Sequence changes in a nanobody designed against an anti-sigma factor antagonist

The starting design is a 119-residue nanobody (VHH) that sits against a largely helical face of the anti-sigma factor antagonist from a Lentisphaerota bacterium. All structures and binding outcomes described here are computational predictions, and none comes from an experiment.

Target sequence: MEIITEKVGTVLKMSIKGRLVVSTTEEFKNALADAVVENQQIVLDLTEMSYIDSSGLGAMVFAQQKLSEKGGELRLAGLQPKPRIVFDITKVYRIFEIFDSVDMAIESFNSNA

Starting nanobody sequence: QVQLVESGGGLVQPGGSLRLSCAASGSLSRFFIVGWYRQAPGEQRESVASMVLVDTLIYADSVKGRFTISRDNAKNTVALQMNSLKPEDTAVYYCHATDFERRRFVKYWGQGTQVTVSS

This is the structural model for those sequences.
């Protein structure tokens, strides 16, 4: 699993490549925790995320709660069909705004100004 | 209305252990997040341990390996086992539960229980 971060204006883009499962989730949790400390607007680019389990979803839900406490938000982009099934089963789609592309997700923070 | 009641706080020597318990008046399984926060004098309330989506456990770096969150569905309680306690763990510990309602997070808090780690 690979994590790449990039600031785009006030937005931190975090791109995930590969699988988010118990064996790789600790790295993801730590990256999200650091991002939440430093940023209020985060986009998760899930375009190259091939799989996610409940541990990866739990990390995302926790980060969203933390961001909401400081007036921020975690928005998602590029969620693929296979991982989307896990979002549907767990109903976590209720908590997140999910965009078809990273550009749409980043721009969504500007339109809320 | 959900009521959360903590118990198990107290005074303990460095290196000692305590077990905190939180009893809920309603089912804990309805919440996205259940767990423990703490607040030391003059500081902001911080997350200590959380159980997210029933079975995902998240710990603050400062307590990893020393604290364990668990739940008892039959008793409708969540517990925090605190081992190898340090003076910097001294704080009021709060049970919390979080749901998502009407497009926002809604948090419920207990009254808090004092933990003091001192020789």

Residues are numbered sequentially along each chain, without an antibody numbering scheme. In the binder's CDR2, V52, L53, T56 and I58 cover a nonpolar patch formed by target L57, G58, V61, F62 and V92. In CDR1, I33 meets target V61 and Q65, while F32 joins F100 of CDR3 against target R94 and I95. Binder F105 lies across target Q64, Q65, S68 and I95. Among the polar contacts, binder T98 hydrogen-bonds to target Q65, and binder Y37 and K107 engage target E69. Each variant is made from, and compared with, the best design so far, called the working design.

Variant 1 combines I58→F, F100→W and R103→F, and scores above the starting design. Where the isoleucine reaches only target F62, the new ring at 58 also meets K29, G58 and A59, plausibly filling the space over the small glycine and alanine. Binder W100 retains the backbone hydrogen bond to target R94 and the contact with I95, though it no longer lies against R94. Position 103 has no persistent contact before or after. No change is isolated, and all three enter the working design.

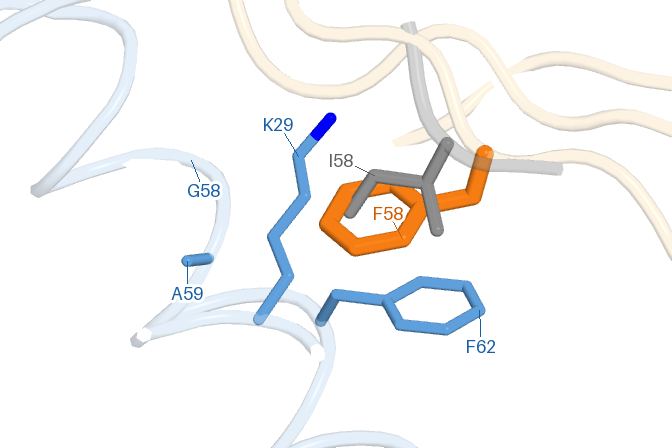
I58→F beside target K29, G58, A59 and F62, with the old side chain gray, the new one orange and target residues blue. Throughout, dashed lines are the polar contacts of just the one model drawn; the description keeps to bonds found in a majority of the models.

Variant 2 carries I33→K, F58→I and K107→L, and predicted affinity decreases sharply. The binder cannot be placed reliably, so its new contacts are unknown. The changes put a charge where binder I33 meets target V61, remove the ring at 58 and eliminate the lysine paired with target E69, any of which could contribute. None is retained.

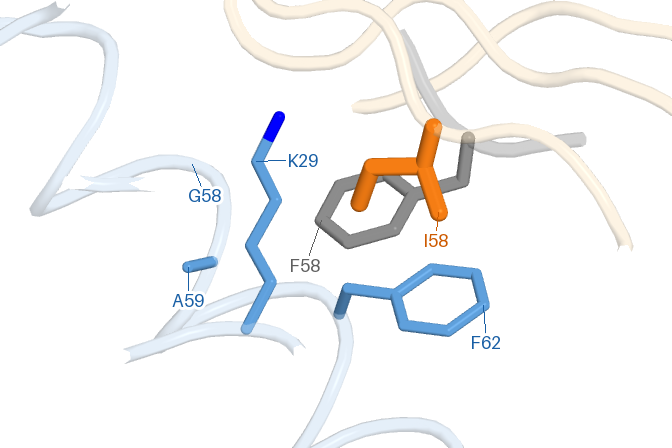
F58→I with target K29, G58, A59 and F62.

In variant 3, S50→M alone is computed to be unfavorable. The serine grazes target F62, whereas methionine finds no lasting contact, and binder F58 loses its contact with target G58. The longer side chain may disturb the neighboring packing, and the working design keeps serine.

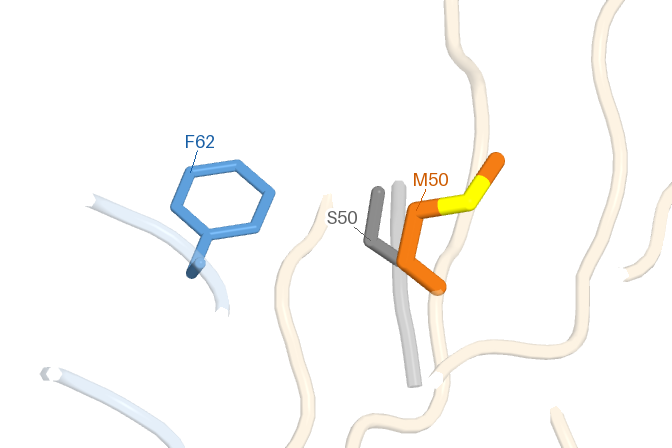
S50→M next to target F62.

Variant 4, with L53→D, L57→W and F105→H, scores far below the working design. No dependable complex emerges. Binder L53 ordinarily rests among target L57, G58, V61 and V92, where a carboxylate would probably be costly to bury. Binder L57 bonds to target K29 through its backbone, so the effect of tryptophan is harder to infer, while histidine makes position 105 more polar beside target I95.

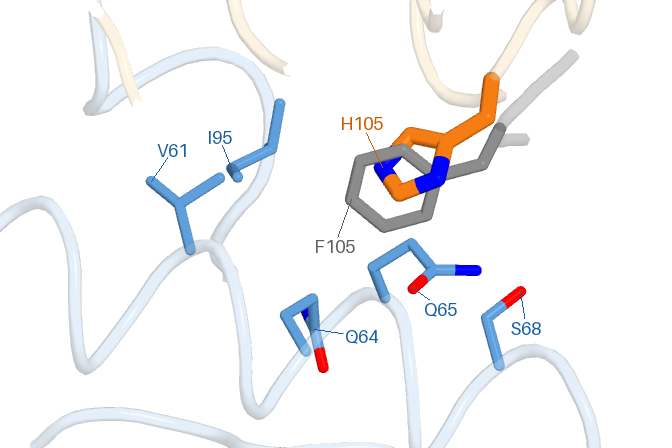
F105→H overlaid on the earlier pose, with target Q64, Q65, S68 and I95.

For L53→P, L57→P and F58→L in variant 5, the predicted effect is strongly negative. The binder's position is unresolved. Proline restricts the backbone and lacks an amide hydrogen, so these substitutions could distort CDR2, including the backbone that bonds to target K29.

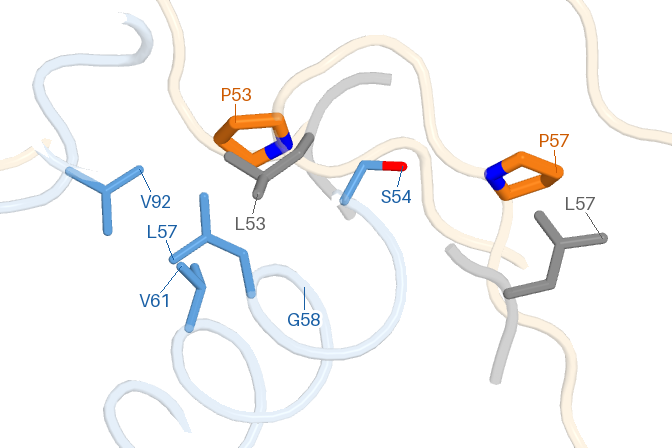
L53→P and L57→P with target S54, L57, G58, V61 and V92.

Variant 6 introduces L53→N, L57→K and F58→K, and is computed to be highly unfavorable. With no trustworthy arrangement to inspect, a likely explanation is that an amide at 53 and a charge at 58 are poor partners for the nonpolar patch. Lysine at 58 might also repel target K29.

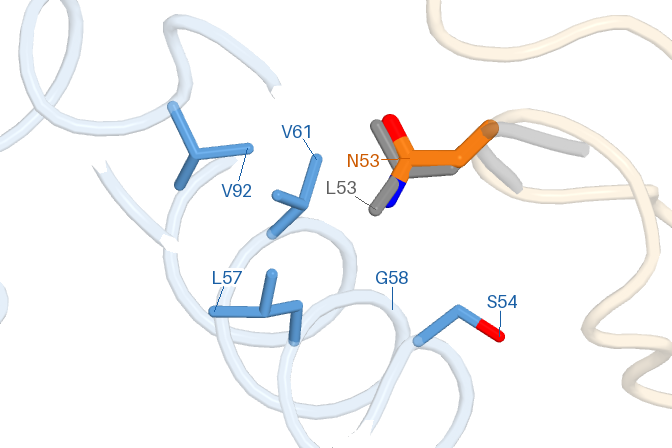
L53→N superimposed on the earlier pose, near target L57, G58, V61 and V92.

With L53→I, D55→V and F58→D in variant 7, predicted affinity decreases greatly. The new interface is uncertain. Binder D55 only brushes target S54 and has little contact to lose, whereas aspartate at 58 replaces a broad hydrophobic contact with a short, charged group. That exchange is a plausible cause, although the branching of isoleucine at 53 may also matter.

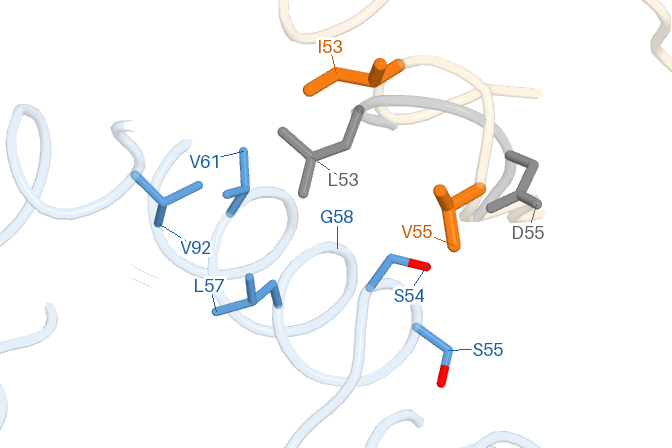
L53→I and D55→V on the earlier pose, with target S54, S55, L57, G58 and V61.

Variant 8 contains V52→P, T56→E and F58→Y, and scores far below the working design. It has no well-defined placement. Binder V52 and T56 both lie against target G58, and T56 also bonds to the backbone of target S54, a close fit that may not accommodate proline or a long glutamate. The effect of the added hydroxyl at 58 cannot be separated from theirs.

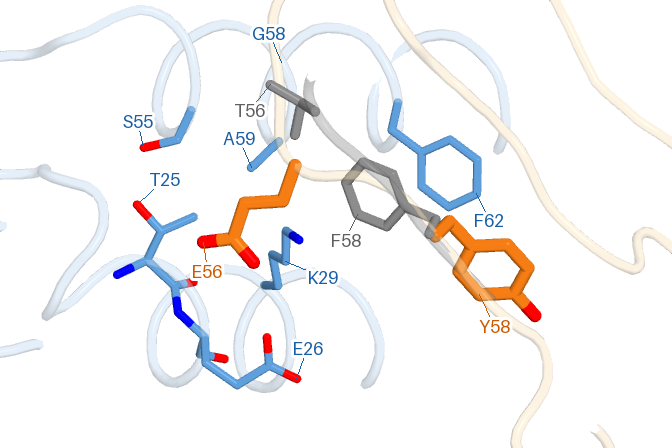
F58→Y and T56→E overlaid on the earlier pose, with target K29, S55, G58, A59 and F62.

L53→S, F58→V and W100→L, combined in variant 9, have a large negative predicted effect. The prediction does not settle on a binding mode. Each change shrinks a contacting side chain, which suggests a loss of buried surface both around target G58 and at target I95.

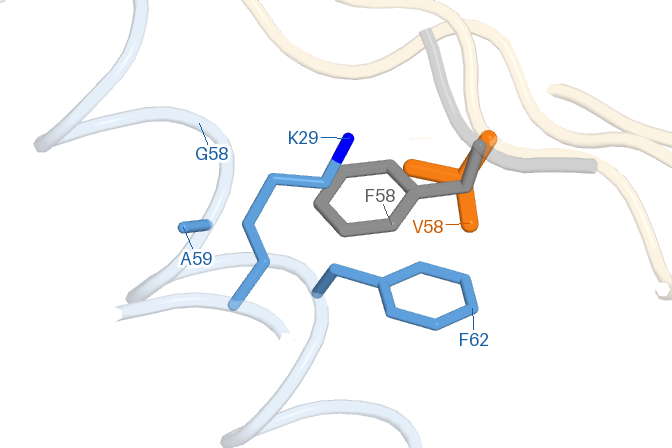
F58→V beside target K29, G58, A59 and F62.

Variant 10 makes the changes L53→F, T98→R and F105→M, and predicted affinity decreases steeply. Its contacts cannot be assigned. Phenylalanine keeps position 53 nonpolar but may be too wide, and arginine adds bulk and charge where binder T98 lightly meets target Q65. Methionine also removes the ring that spans target Q64, Q65, S68 and I95.

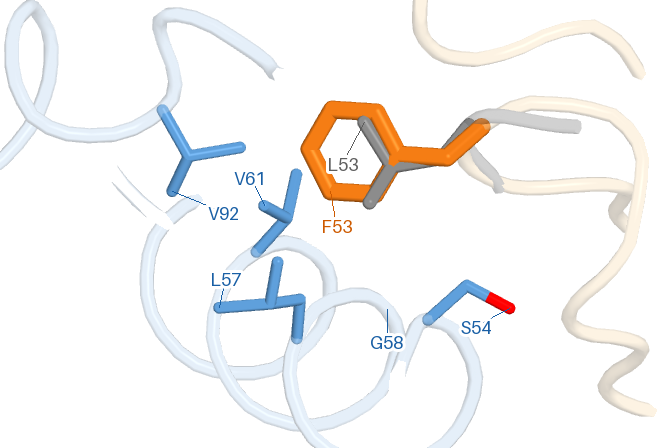
L53→F on the earlier pose, among target L57, G58, V61 and V92.

In variant 11, I33→H, F58→N and F105→N are together computed to be very unfavorable. No reliable complex is obtained. Hydrophobic side chains become polar in all three CDRs at once, presumably leaving target V61, F62 and I95 without suitable partners.

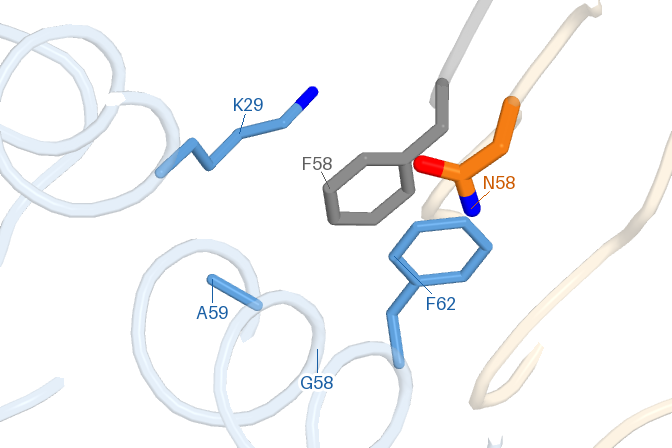
F58→N with target K29, G58, A59 and F62.

Variant 12 differs only by S50→R and scores far below the working design. This one change is enough to leave the binder's placement in doubt. Taken with the methionine result, it suggests that the space beside target F62 suits a small residue, even though serine makes little contact there. Arginine's charge may add a penalty near target K66.

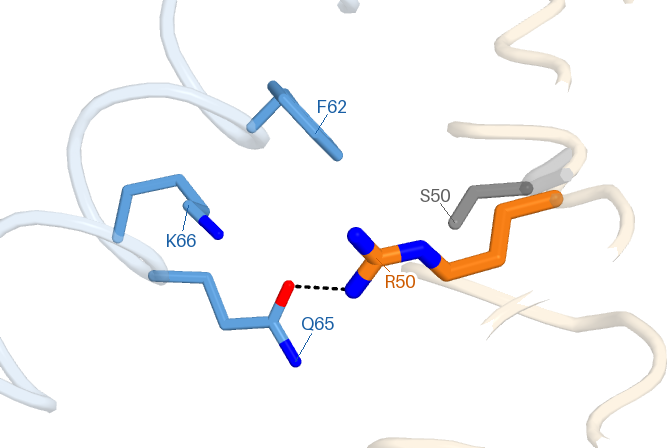
S50→R near target F62, Q65 and K66.

For variant 13, comprising L53→R, F58→W and K107→R, the predicted effect is strongly negative. The bound geometry is undetermined. Position 58 stays aromatic, and position 107 keeps a charge that could pair with target E69. Arginine in the nonpolar site of binder L53 is therefore the most evident mismatch, though the other changes may contribute.

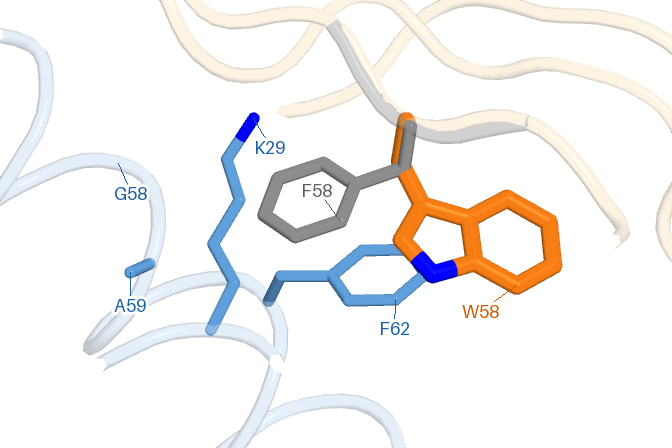
F58→W superimposed on the earlier pose, with target K29, G58, A59 and F62.

Variant 14 brings together F58→S, F105→H and K107→H, and predicted affinity decreases markedly. Serine at 58 maintains none of the ring's contacts. Histidine at 105 keeps target Q65 and S68 but loses Q64 and I95, and histidine at 107 trades the salt bridge to target E69 for a glancing contact with Q65. Elsewhere, binder D55 gains a hydrogen bond to target S54, binder D99 a salt bridge to target R94, and binder W100 a contact with target Q64. These gains apparently do not offset the losses.

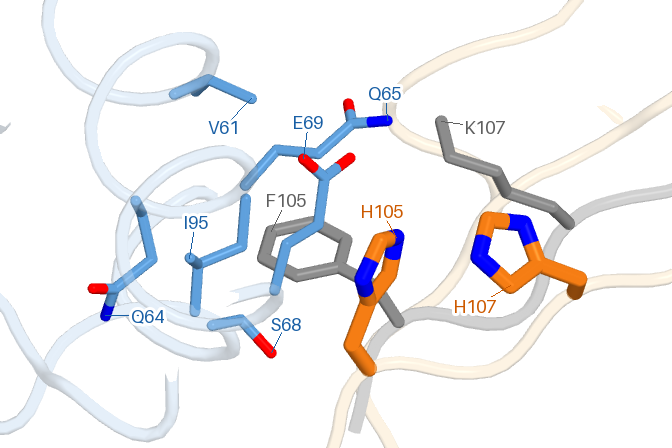
F105→H and K107→H with target Q64, Q65, S68, E69 and I95.

S50→R, L53→W and T56→I make up variant 15, which is computed to be highly unfavorable. The binder has no dependable orientation. Because S50→R has a similar effect alone, the result says little about the larger ring at 53 or the loss of the hydroxyl at 56. The working design remains variant 1.

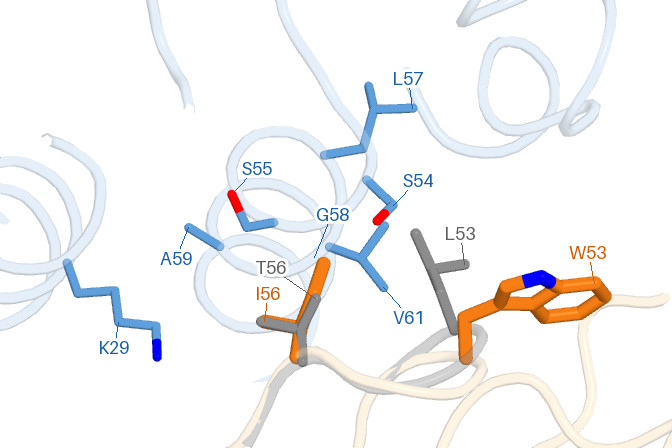
L53→W and T56→I on the earlier pose, with target S54, S55, L57, G58 and V61.

Variant 16 differs only by F32→M and scores above the working design. The phenylalanine contacts target I95, and methionine keeps that contact while also reaching V61. Its flexible, nonpolar chain may fit between the two more readily in this background. The change is carried forward.

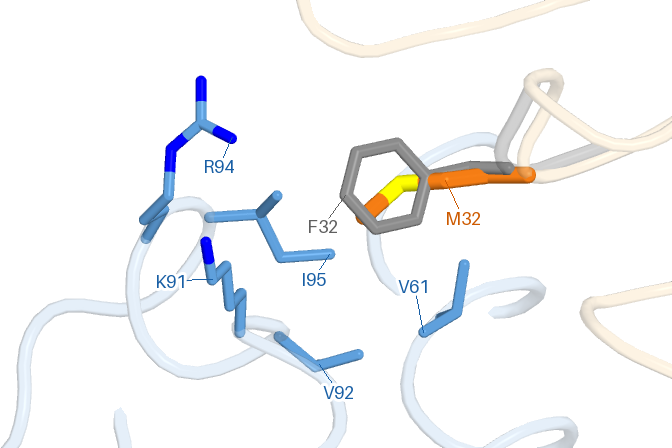
F32→M with target V61, K91, V92, R94 and I95.

With L53→I, W100→F and F105→L, variant 17 scores far below the new working design. Isoleucine at 53 loses target V92, leucine at 105 loses target Q64, and phenylalanine at 100 adds target V61 to its contact with I95. Binder F103 comes to rest on target R94 and I95, and the hydrogen bond from binder Y37 moves from target K66 to Q65. This mixture of gains and losses does not explain so large a decline, and the changes are not kept.

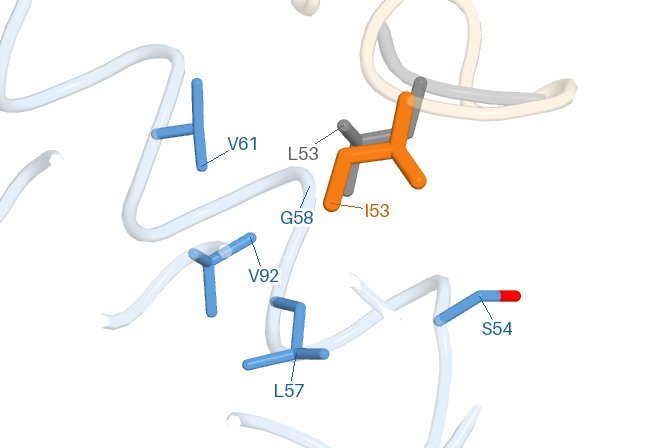
L53→I among target S54, L57, G58, V61 and V92.

For T98→S in variant 18, the predicted effect is negative. Serine forms a hydrogen bond to target Q65, which the threonine only skims, and binder K107 gains packing against target E69, but binder F105 loses target S68. Threonine's methyl group may help to support CDR3 in a way that the added bond does not replace. The working design retains T98.

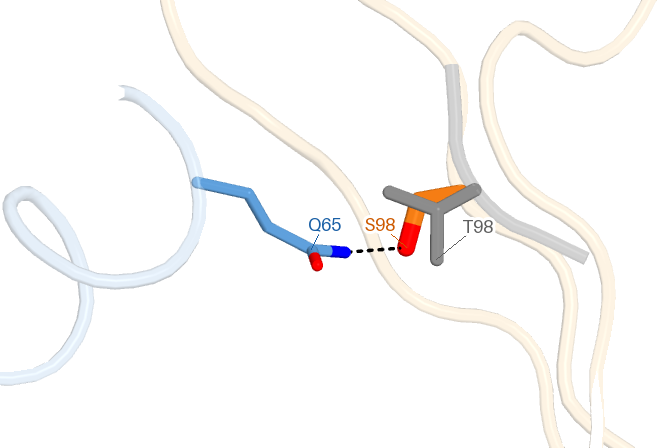
T98→S beside target Q65.

Variant 19 combines M32→F, L57→I and F105→L, and predicted affinity increases. The restored phenylalanine gives up target V61 but now spreads across K91, V92, R94 and I95. Position 57 loses its backbone bond to target K29, and leucine at 105 keeps target Q65 and S68 without Q64. Binder T98 gains a hydrogen bond to target Q65, binder D99 a salt bridge to target R94, and binder W100 a contact with target V61. Meanwhile, binder L53 loses target V92, and binder Y37 and T56 lose their bonds to target K66 and S54, respectively. The pattern suggests that the interface resettles as a whole, and no single change can be credited. All three are carried forward.

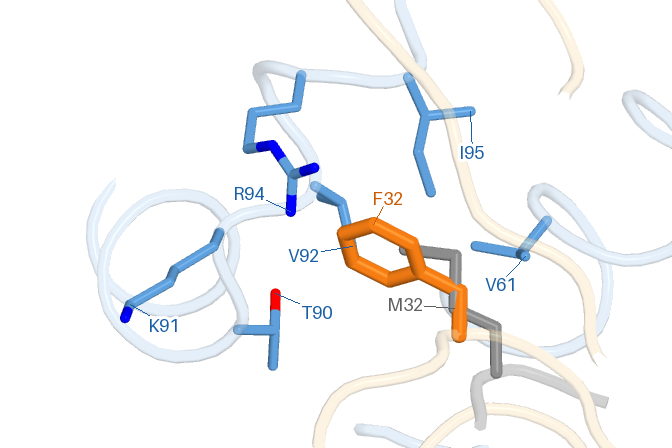
M32→F with target V61, T90, K91, V92, R94 and I95.

Variant 19 is the best design overall and scores far above the start, from which it differs by L57→I, I58→F, F100→W, R103→F and F105→L. Its interface is predicted with confidence. In this complex, binder F103, which has no persistent contact when first introduced, forms a backbone-to-backbone hydrogen bond with target R94 and lies against R94, F96 and E97.

Final nanobody sequence: QVQLVESGGGLVQPGGSLRLSCAASGSLSRFFIVGWYRQAPGEQRESVASMVLVDTIFYADSVKGRFTISRDNAKNTVALQMNSLKPEDTAVYYCHATDWERFRLVKYWGQGTQVTVSS

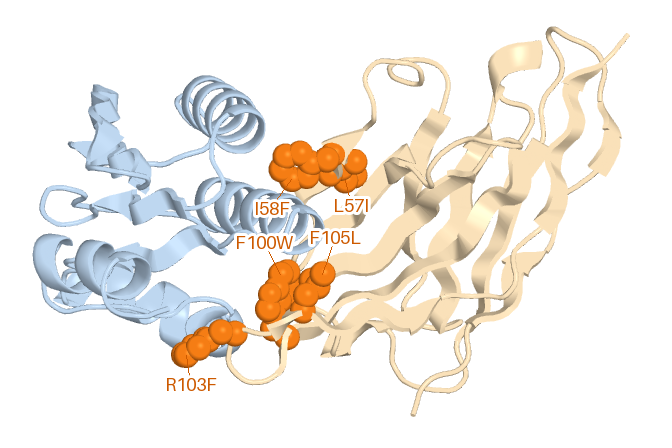
The whole final complex, with the target pale blue, the binder pale orange and side chains that differ from the start as orange spheres.

The predictions favor a binder that covers the target helix around G58, V61 and F62 with nonpolar side chains: isoleucine at 33, valine at 52, leucine at 53 and phenylalanine at 58, with a small serine at 50. Every variant replacing binder L53 or F58 scores far lower, although each also carries other changes. Around target R94 and I95, the favored designs have large hydrophobic residues, with tryptophan at 100, phenylalanine at 103, and methionine or phenylalanine at 32, where the preference may depend on the surrounding sequence. Binder position 105 accommodates phenylalanine or leucine against target Q65 and S68.

At the polar edge, the favored arrangement pairs binder T98 with target Q65, binder D99 with target R94, and binder Y37 and K107 with target E69. Single changes argue against long side chains at binder position 50 and against serine at 98. Combined changes argue, less directly, against prolines in CDR2, against removing the positive charge at 107, and against polar or charged residues at 33, 53, 58 and 105.